A tyrosine stood out on one helix of the target, an AlpA family transcriptional regulator from Escherichia, at a site where hydrophobic side chains lay among arginines and lysines.

Target sequence: MQLLNQGKRLIRLPEVMLLTGRCRASIYKDINANVFPKPIKTGPRSVAWVEGEISDWIDNKIKERKV

Starting 92-residue minibinder: ESKEEAEEEIDDLFALLYLIFNEAKEAFKDDDSDELEELEEIFLDVAEKLEKRLDAAGDEAEVKALAEEVRAARKKMLRKFRRLRRRRKKKQ

Backbone model:
């Protein structure tokens, strides 16, 4: 496990998939359901995610783990 | 023009589809129109196709064929979004 810098670093979809272990379809389905961080537009044809928001999502999943 | 470059292009194209759908959702969230449901169906169908077929694609030609499907879906979604915008303007 790699600790992420909590700054405003932007990451692209392949790294989001790697960090979360989730596929494209699952990520966008969960964004649509408001249970996964939304990307931000970084250009007319590109988006990225805020790395800290992905880290926070992972932390919340760890907290939600049941016995 | 490698397979990997075509796959990155598909990811960018799909992000553009998300942006169209998300803009429509935000602008028309109080609207019960069938067009919003159709936009969501197109978006989610493309997402499922990418997961099933992109990792299974054996060569660049298969990846490029998927890219063309995503481009066609984008055109379809843009047409539906423009209809929603025109309909909302007439209503106002």
């Amino acid at each position: 496990m790699q600790l992420l810098n909590q700054g405003k670093r932007l990451i692209r979809l392949p790294e989001v998939m790697l960090l979360t272990g989730r596929c494209r379809a699952s990520i966008y389905k969960d964004i649509n359901a408001n249970v996964f961080p939304k990307p931000i537009k970084t250009g007319p044809r590109s988006v990225a995610w805020v790395e800290g928001e992905i880290s926070d999502w992972i932390d919340n999943k760890i907290k939600e783990r049941k016995v | 023009e490698s397979k990997e470059e075509a796959e990155e292009e598909i990811d960018d194209l799909f992000a553009l589809l998300y942006l169209i759908f998300n803009e429509a959702k935000e602008a028309f969230k109080d609207d019960d129109s069938d067009e919003l449901e159709e936009l969501e169906e197109i978006f989610l169908d493309v997402a499922e196709k990418l997961e099933k077929r992109l990792d299974a694609a054996g060569d660049e030609a298969e990846v490029k064929a998927l890219a063309e499907e995503v481009r066609a879906a984008r055109k379809k979604m843009l047409r539906k979004f423009r209809r929603l915008r025109r309909r909302r303007k007439k209503k106002q």

The binder's first helix lay across the target's Tyr28, Val47 and Lys41, and its second ran past the target's Arg24, Ala25 and Lys29. All structures and binding effects here came from computation, not experiment. Each design mutated the parent, the best binder up to that point, and was compared with it.

## Design 1

Phenylalanine in place of Leu54 left predicted binding about the same. The ring, on the second helix, packed against the target's Arg24, which leucine had only grazed, but binder Glu51 lost its hydrogen bond to that arginine's backbone. The two effects may have cancelled, and the parent was kept.

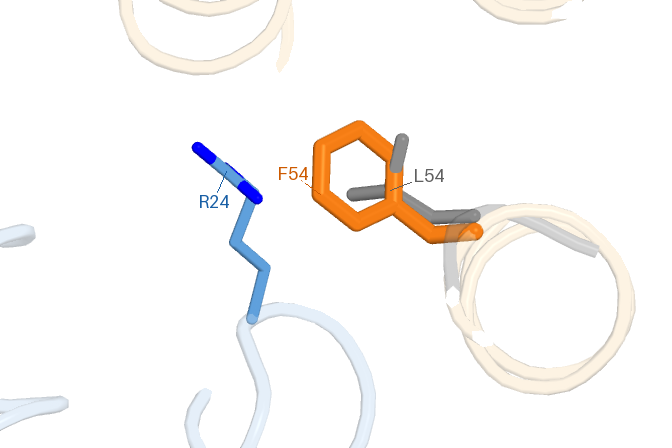
Phenylalanine (orange) in place of Leu54 (gray) beside the target's Arg24 (blue), with the old binder laid onto the new pose. Here and below, any dashes link polar atoms that lie close in one sampled model; the text counts only contacts that most of the models share.

## Design 2

With glycine in place of both Ala15 and Leu44, the binder was predicted to bind much as before. Packing against the target's Val47 and Lys29 faded, and the pose shifted. New hydrogen bonds, from binder Asp11 to the target's Tyr28 and from binder Asp12 to the Val47 backbone, perhaps compensated. Neither glycine was retained.

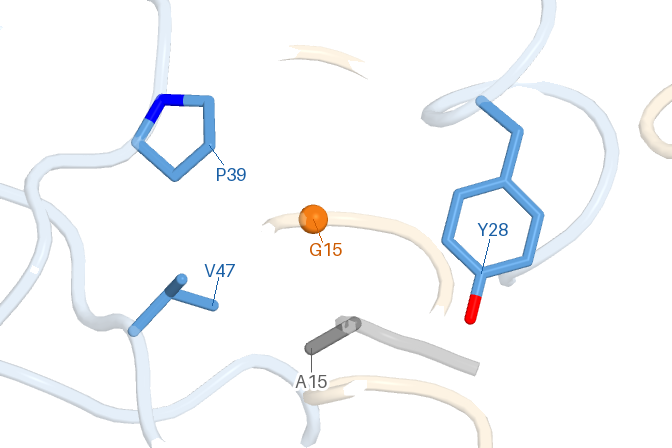
Glycine in place of Ala15, with the target's Tyr28, Pro39 and Val47.

## Design 3

Isoleucine in place of Leu13 and methionine in place of Leu19 made no appreciable difference to predicted binding. Position 13 hardly reached the target. The flexible methionine kept leucine's packing on the target's Lys41 and Val47 and extended it to Pro39 and Ile40, without evident benefit. The parent stood.

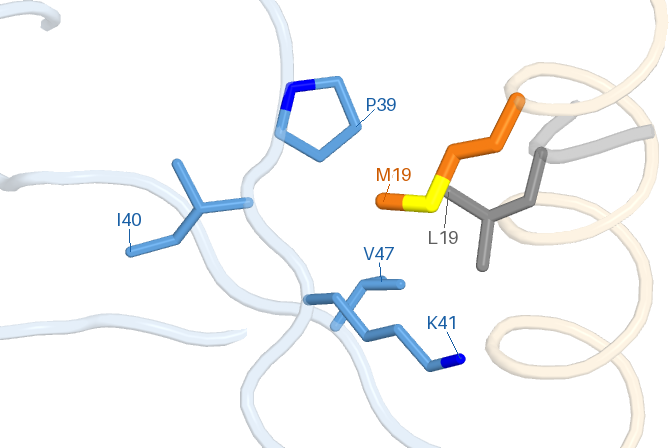
Methionine in place of Leu19, with the target's Pro39, Ile40, Lys41 and Val47.

## Design 4

Glutamine in place of Leu44, with methionine in place of Glu51, was predicted to bind about as well as the parent, which remained. Glutamine gave up packing on the target's Lys29. Methionine still lay against the target's Arg24 and Ala25 but could not form a salt bridge. Binder Asp55 paired with Arg24 instead, possibly covering the loss.

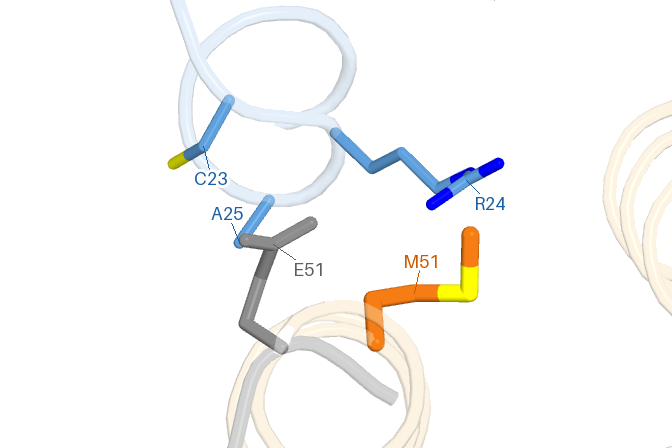
Methionine in place of Glu51, with the target's Cys23, Arg24 and Ala25.

## Design 5

A design with glutamate in place of Asp11 and phenylalanine in place of Ala47 was predicted to bind more weakly and was dropped. Aspartate had touched the target's Leu13 and formed a salt bridge with Arg24, while alanine had rested on the target's Ala25. Either larger side chain could have caused crowding, but no reliable pose emerged to show it.

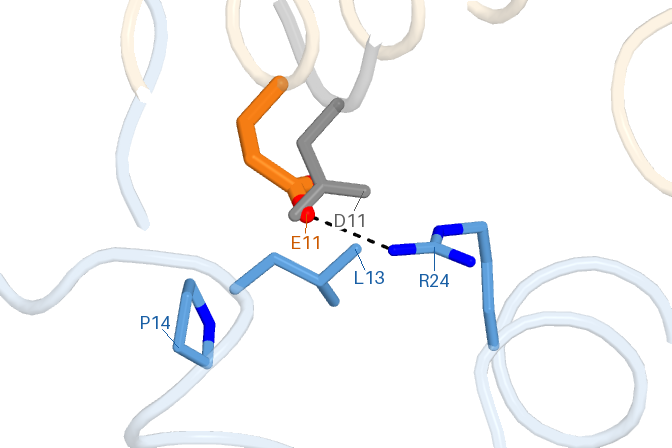
Glutamate in place of Asp11, with the target's Leu13, Pro14 and Arg24.

## Design 6

With alanine in place of Leu16, the binder was predicted to bind more tightly, and it became the parent. Both side chains packed from the first helix against Arg45, in a target loop, so the contacts did not explain the gain. A methyl group may simply have let that loop settle more comfortably.

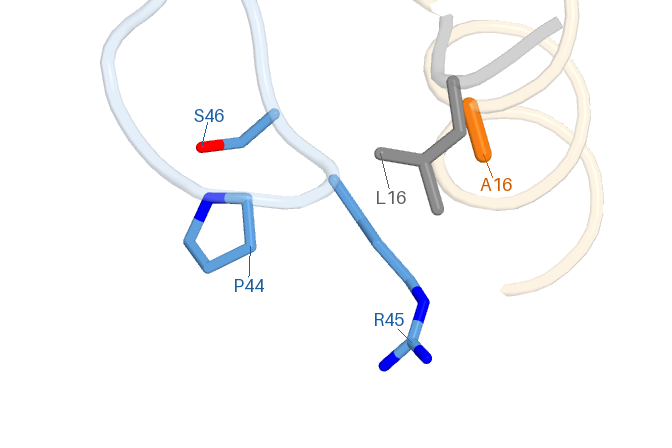
Alanine in place of Leu16, with the target's Pro44, Arg45 and Ser46.

## Design 7

Asparagine in place of Leu44 and tryptophan in place of Ala47 weakened predicted binding, and both were discarded. Asparagine only brushed the target's Lys29, while tryptophan reached beyond the target's Ala25 to Tyr28. Earlier designs had tolerated losing Leu44, which cast suspicion on the bulky ring, although it was not tested alone.

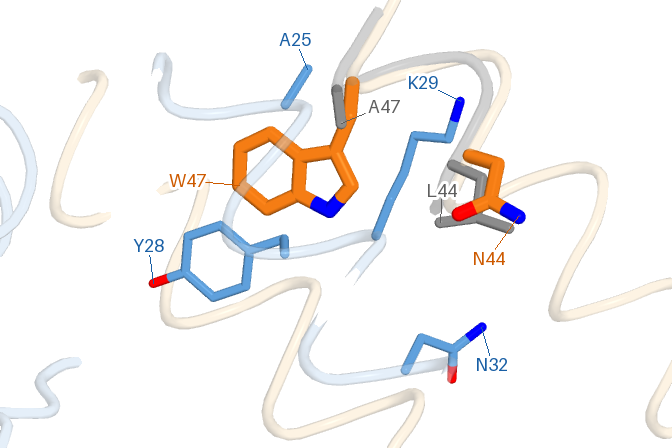
Tryptophan in place of Ala47 and asparagine in place of Leu44, with the target's Ala25, Tyr28, Lys29 and Asn32.

## Design 8

Predicted binding was essentially unchanged by tyrosine in place of Arg74. The mutation, on the third helix, removed a positive charge near the target's Arg45, but the ring made only glancing contact. Any repulsion there was probably minor, and arginine stayed.

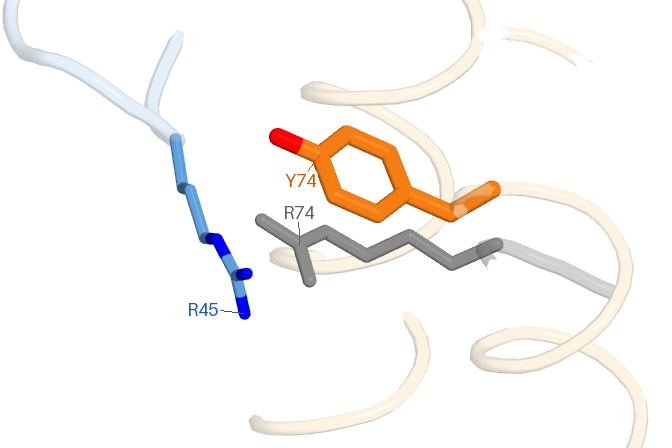
Tyrosine in place of Arg74, with the target's Arg45.

## Design 9

Given alanine in place of Leu19 and arginine in place of Leu54, the binder was predicted to bind far more weakly. Leu19 had packed on the target's Lys41, Arg45 and Val47, and Leu54 on its Arg24. The discarded design had no dependable pose, but lost hydrophobic packing and repulsion between arginines were both plausible causes.

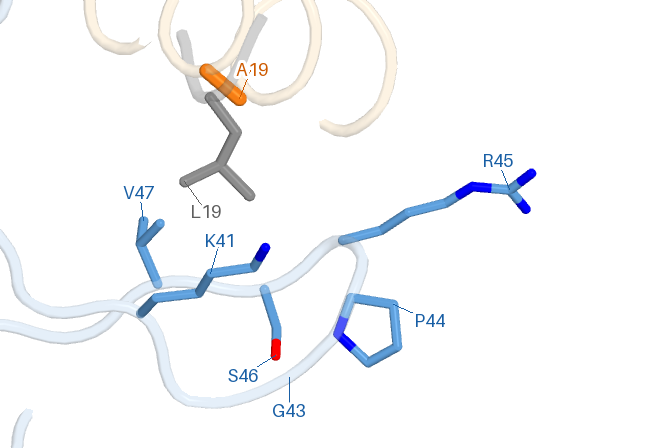
Alanine in place of Leu19, with target residues including Lys41, Arg45 and Val47.

## Design 10

Tyrosine in place of Phe14, together with methionine in place of Leu19, was predicted to bind more weakly and was set aside. Phe14 had packed against the target's Tyr28, and the new pose was uncertain. Methionine had been tolerated in an earlier parent, so the added hydroxyl, costly to bury unpaired, was the likelier but unproven cause.

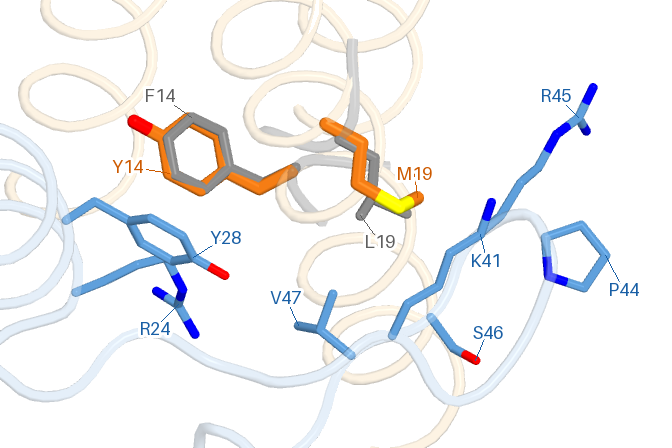
Tyrosine in place of Phe14 and methionine in place of Leu19, with target residues including Tyr28, Lys41 and Val47.

## Design 11

Predicted binding fell steeply with tryptophan in place of Asp12 and tyrosine in place of Leu19. Aspartate had formed a salt bridge with the target's Arg12, and leucine had fitted between the target's strand residues Lys41 and Val47. Rigid rings may have been too large at either position, though the complex could not be modelled with confidence. The parent was kept.

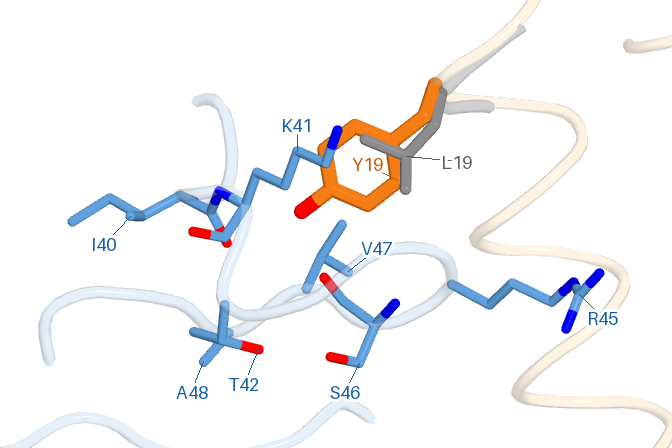
Tyrosine in place of Leu19, laid onto the earlier pose, with target residues including Lys41, Arg45 and Val47.

## Design 12

The binder carrying arginine in place of Glu48 and methionine in place of Glu51 was predicted to bind more weakly and went no further. The glutamates had formed salt bridges with the target's Lys29 and Arg24, respectively. No trustworthy pose resulted, but removing both acids and adding a positive charge probably suited this basic helix poorly.

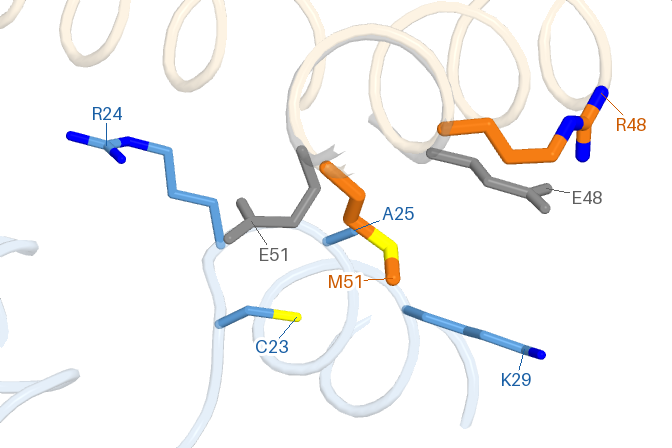
Methionine in place of Glu51 and arginine in place of Glu48, with the target's Cys23, Arg24, Ala25 and Lys29.

## Design 13

Glutamate in place of Ala15 and lysine in place of Arg74 gave weaker predicted binding, so the parent remained. Lysine preserved the charge near the target's Arg45, whereas glutamate put a carboxylate where a methyl group had met the target's Val47. Burying that charge seemed the likelier problem, though the pose was unresolved.

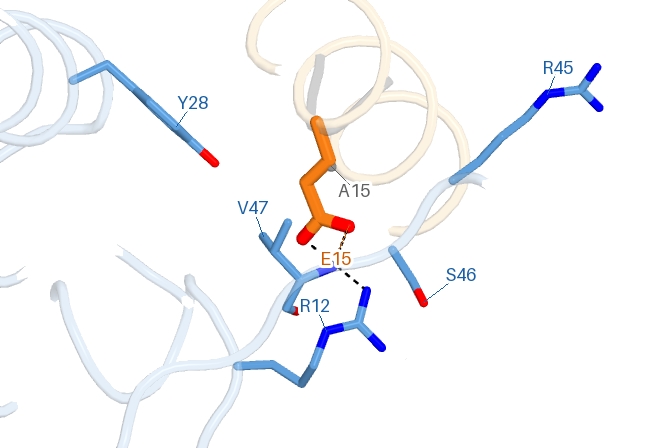
Glutamate in place of Ala15, with target residues including Tyr28, Ser46 and Val47.

## Design 14

With glutamine in place of Tyr18 and leucine in place of Glu51, the design was predicted to bind much more weakly. It lacked a credible pose and was abandoned. Tyr18 had nestled against the target's Tyr28, Ile31 and Pro39, a hydrophobic patch that glutamine would presumably cover poorly. Loss of the Glu51 salt bridge to the target's Arg24 may also have contributed.

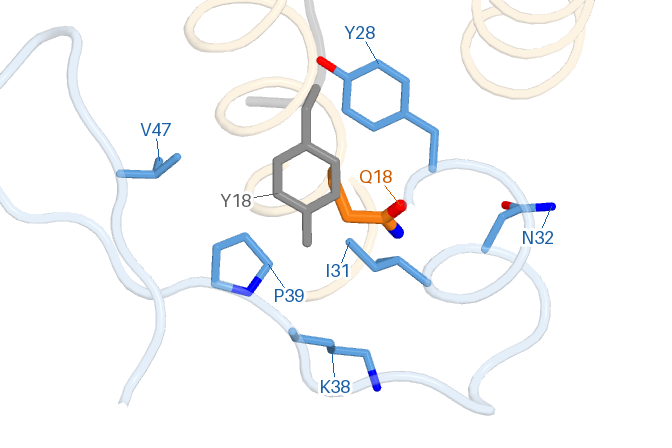
Glutamine in place of Tyr18, with target residues including Tyr28, Ile31 and Pro39.

## Design 15

Glycine in place of Asp30 had no clear effect on predicted binding. This binder loop position made no lasting contact with the target in either form. Binder Glu26 lost its salt bridge to the target's Lys38, apparently at little cost. The parent was unchanged.

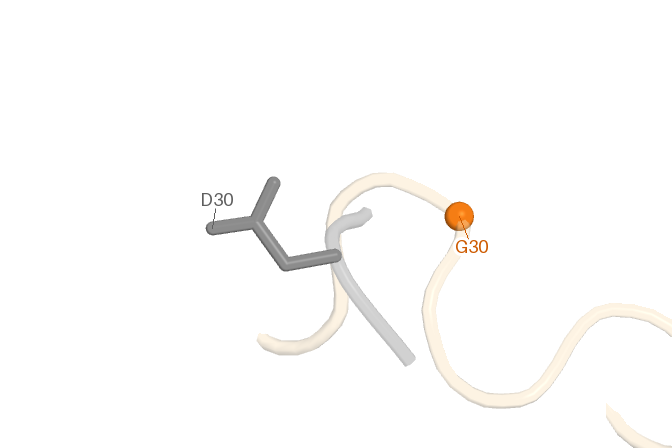
Glycine in place of Asp30, with the old binder laid onto the new pose and no target residue near enough to draw.

## Design 16

Alanine in place of Leu19 and tyrosine in place of Phe21 sharply weakened predicted binding, and neither was kept. Phe21 had lain against the target's Asn32, and no firm pose was found. This second large drop with alanine at position 19 suggested that leucine's packing on the target's Lys41 and Val47 mattered, though both designs carried another mutation.

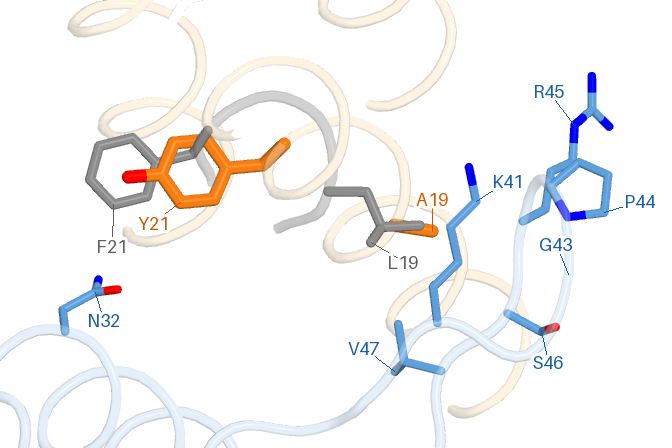
Alanine in place of Leu19 and tyrosine in place of Phe21, with target residues including Asn32, Lys41 and Val47.

## Design 17

The combination of glutamate in place of Asp12 and glycine in place of Asp30 was predicted to bind more tightly and became the parent. Glycine alone had been neutral, pointing to glutamate or the pairing. Yet glutamate lost the salt bridge to the target's Arg12 and only skimmed Arg45, so the contacts offered no explanation. Its greater helix propensity may have helped.

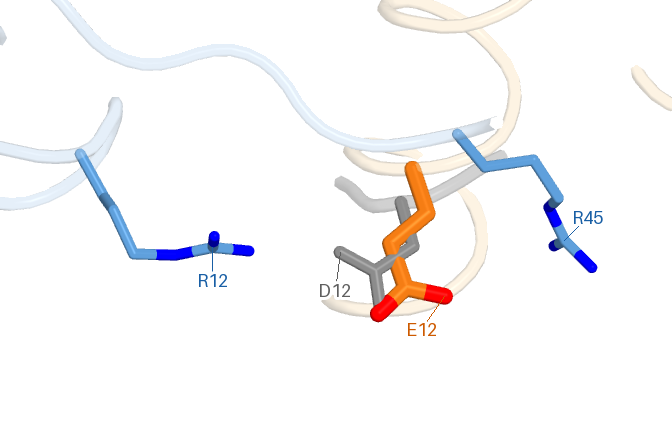
Glutamate in place of Asp12, with the target's Arg12 and Arg45.

## Design 18

Threonine in place of Leu54 and lysine in place of Gly58 left predicted binding level with the parent, which was retained. Threonine gave up packing on the target's Arg24, and the lysine, in a loop, stayed clear of the target. A new hydrogen bond from binder Glu51 to the target's Ser26 may have offset the loss.

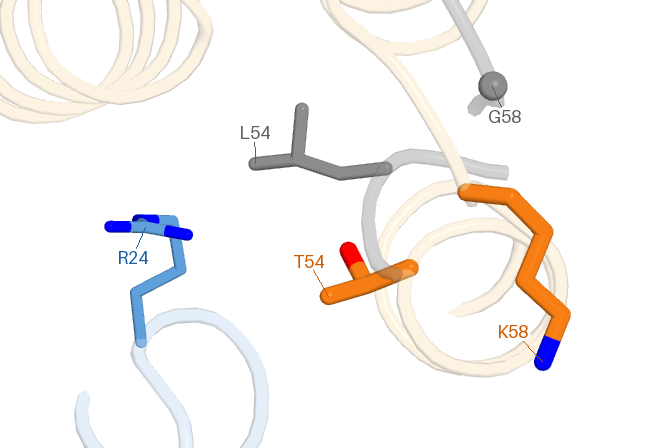
Threonine in place of Leu54 and lysine in place of Gly58, with the target's Arg24.

## Design 19

With asparagine in place of Asp11 and valine in place of Phe21, the binder was predicted to bind far more tightly, and both were kept. Asparagine still packed on the target's Leu13 and replaced the Arg24 salt bridge with a hydrogen bond. Valine, like phenylalanine, scarcely reached the target's Asn32. Binder Phe14, Ala15 and Leu44 gained packing on the target's Arg24, Ser46 and Lys29, respectively, although some other contacts lapsed. A neutral amide may have been easier to bury beside Leu13, but neither mutation was isolated.

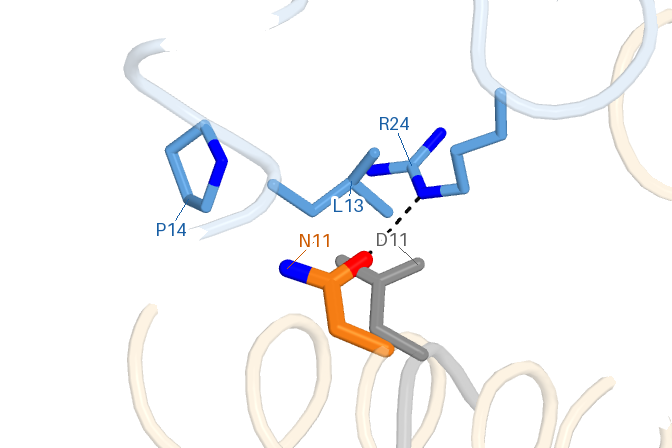
Asparagine in place of Asp11, with the target's Leu13, Pro14 and Arg24.

## What the predictions favored

Design 19 was the best overall, with a confidently modelled interface and far tighter predicted binding than the start. It carried Asn11, Glu12, Ala16, Val21 and Gly30.

Final sequence: ESKEEAEEEINELFAALYLIVNEAKEAFKGDDSDELEELEEIFLDVAEKLEKRLDAAGDEAEVKALAEEVRAARKKMLRKFRRLRRRRKKKQ

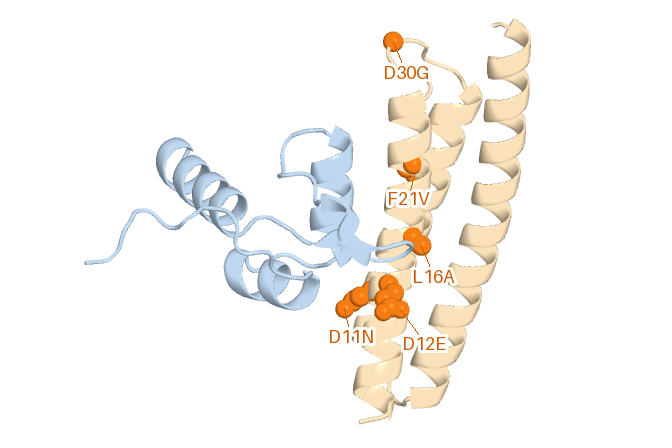
The final complex, with the target pale blue, the binder pale orange and side chains differing from the start as orange spheres.

The predictions favored an aromatic core of binder Phe14, Tyr18 and Phe43 around the target's Tyr28, with leucine, or possibly methionine, at binder position 19 against the target's Lys41 and Val47. Small side chains suited binder positions 15, 16 and 47, facing the target's Val47, Arg45 and Ala25. The target's Arg24 was best served by a neutral hydrogen-bonding partner at position 11 and a nearby acid such as Glu51, while glutamate was preferred at position 12.

On evidence mostly from paired mutations, the predictions argued against alanine or tyrosine at binder position 19, polar changes at 14 and 18, a charge at 15, large rings at 47, and new arginines facing the target's Arg24 and Lys29.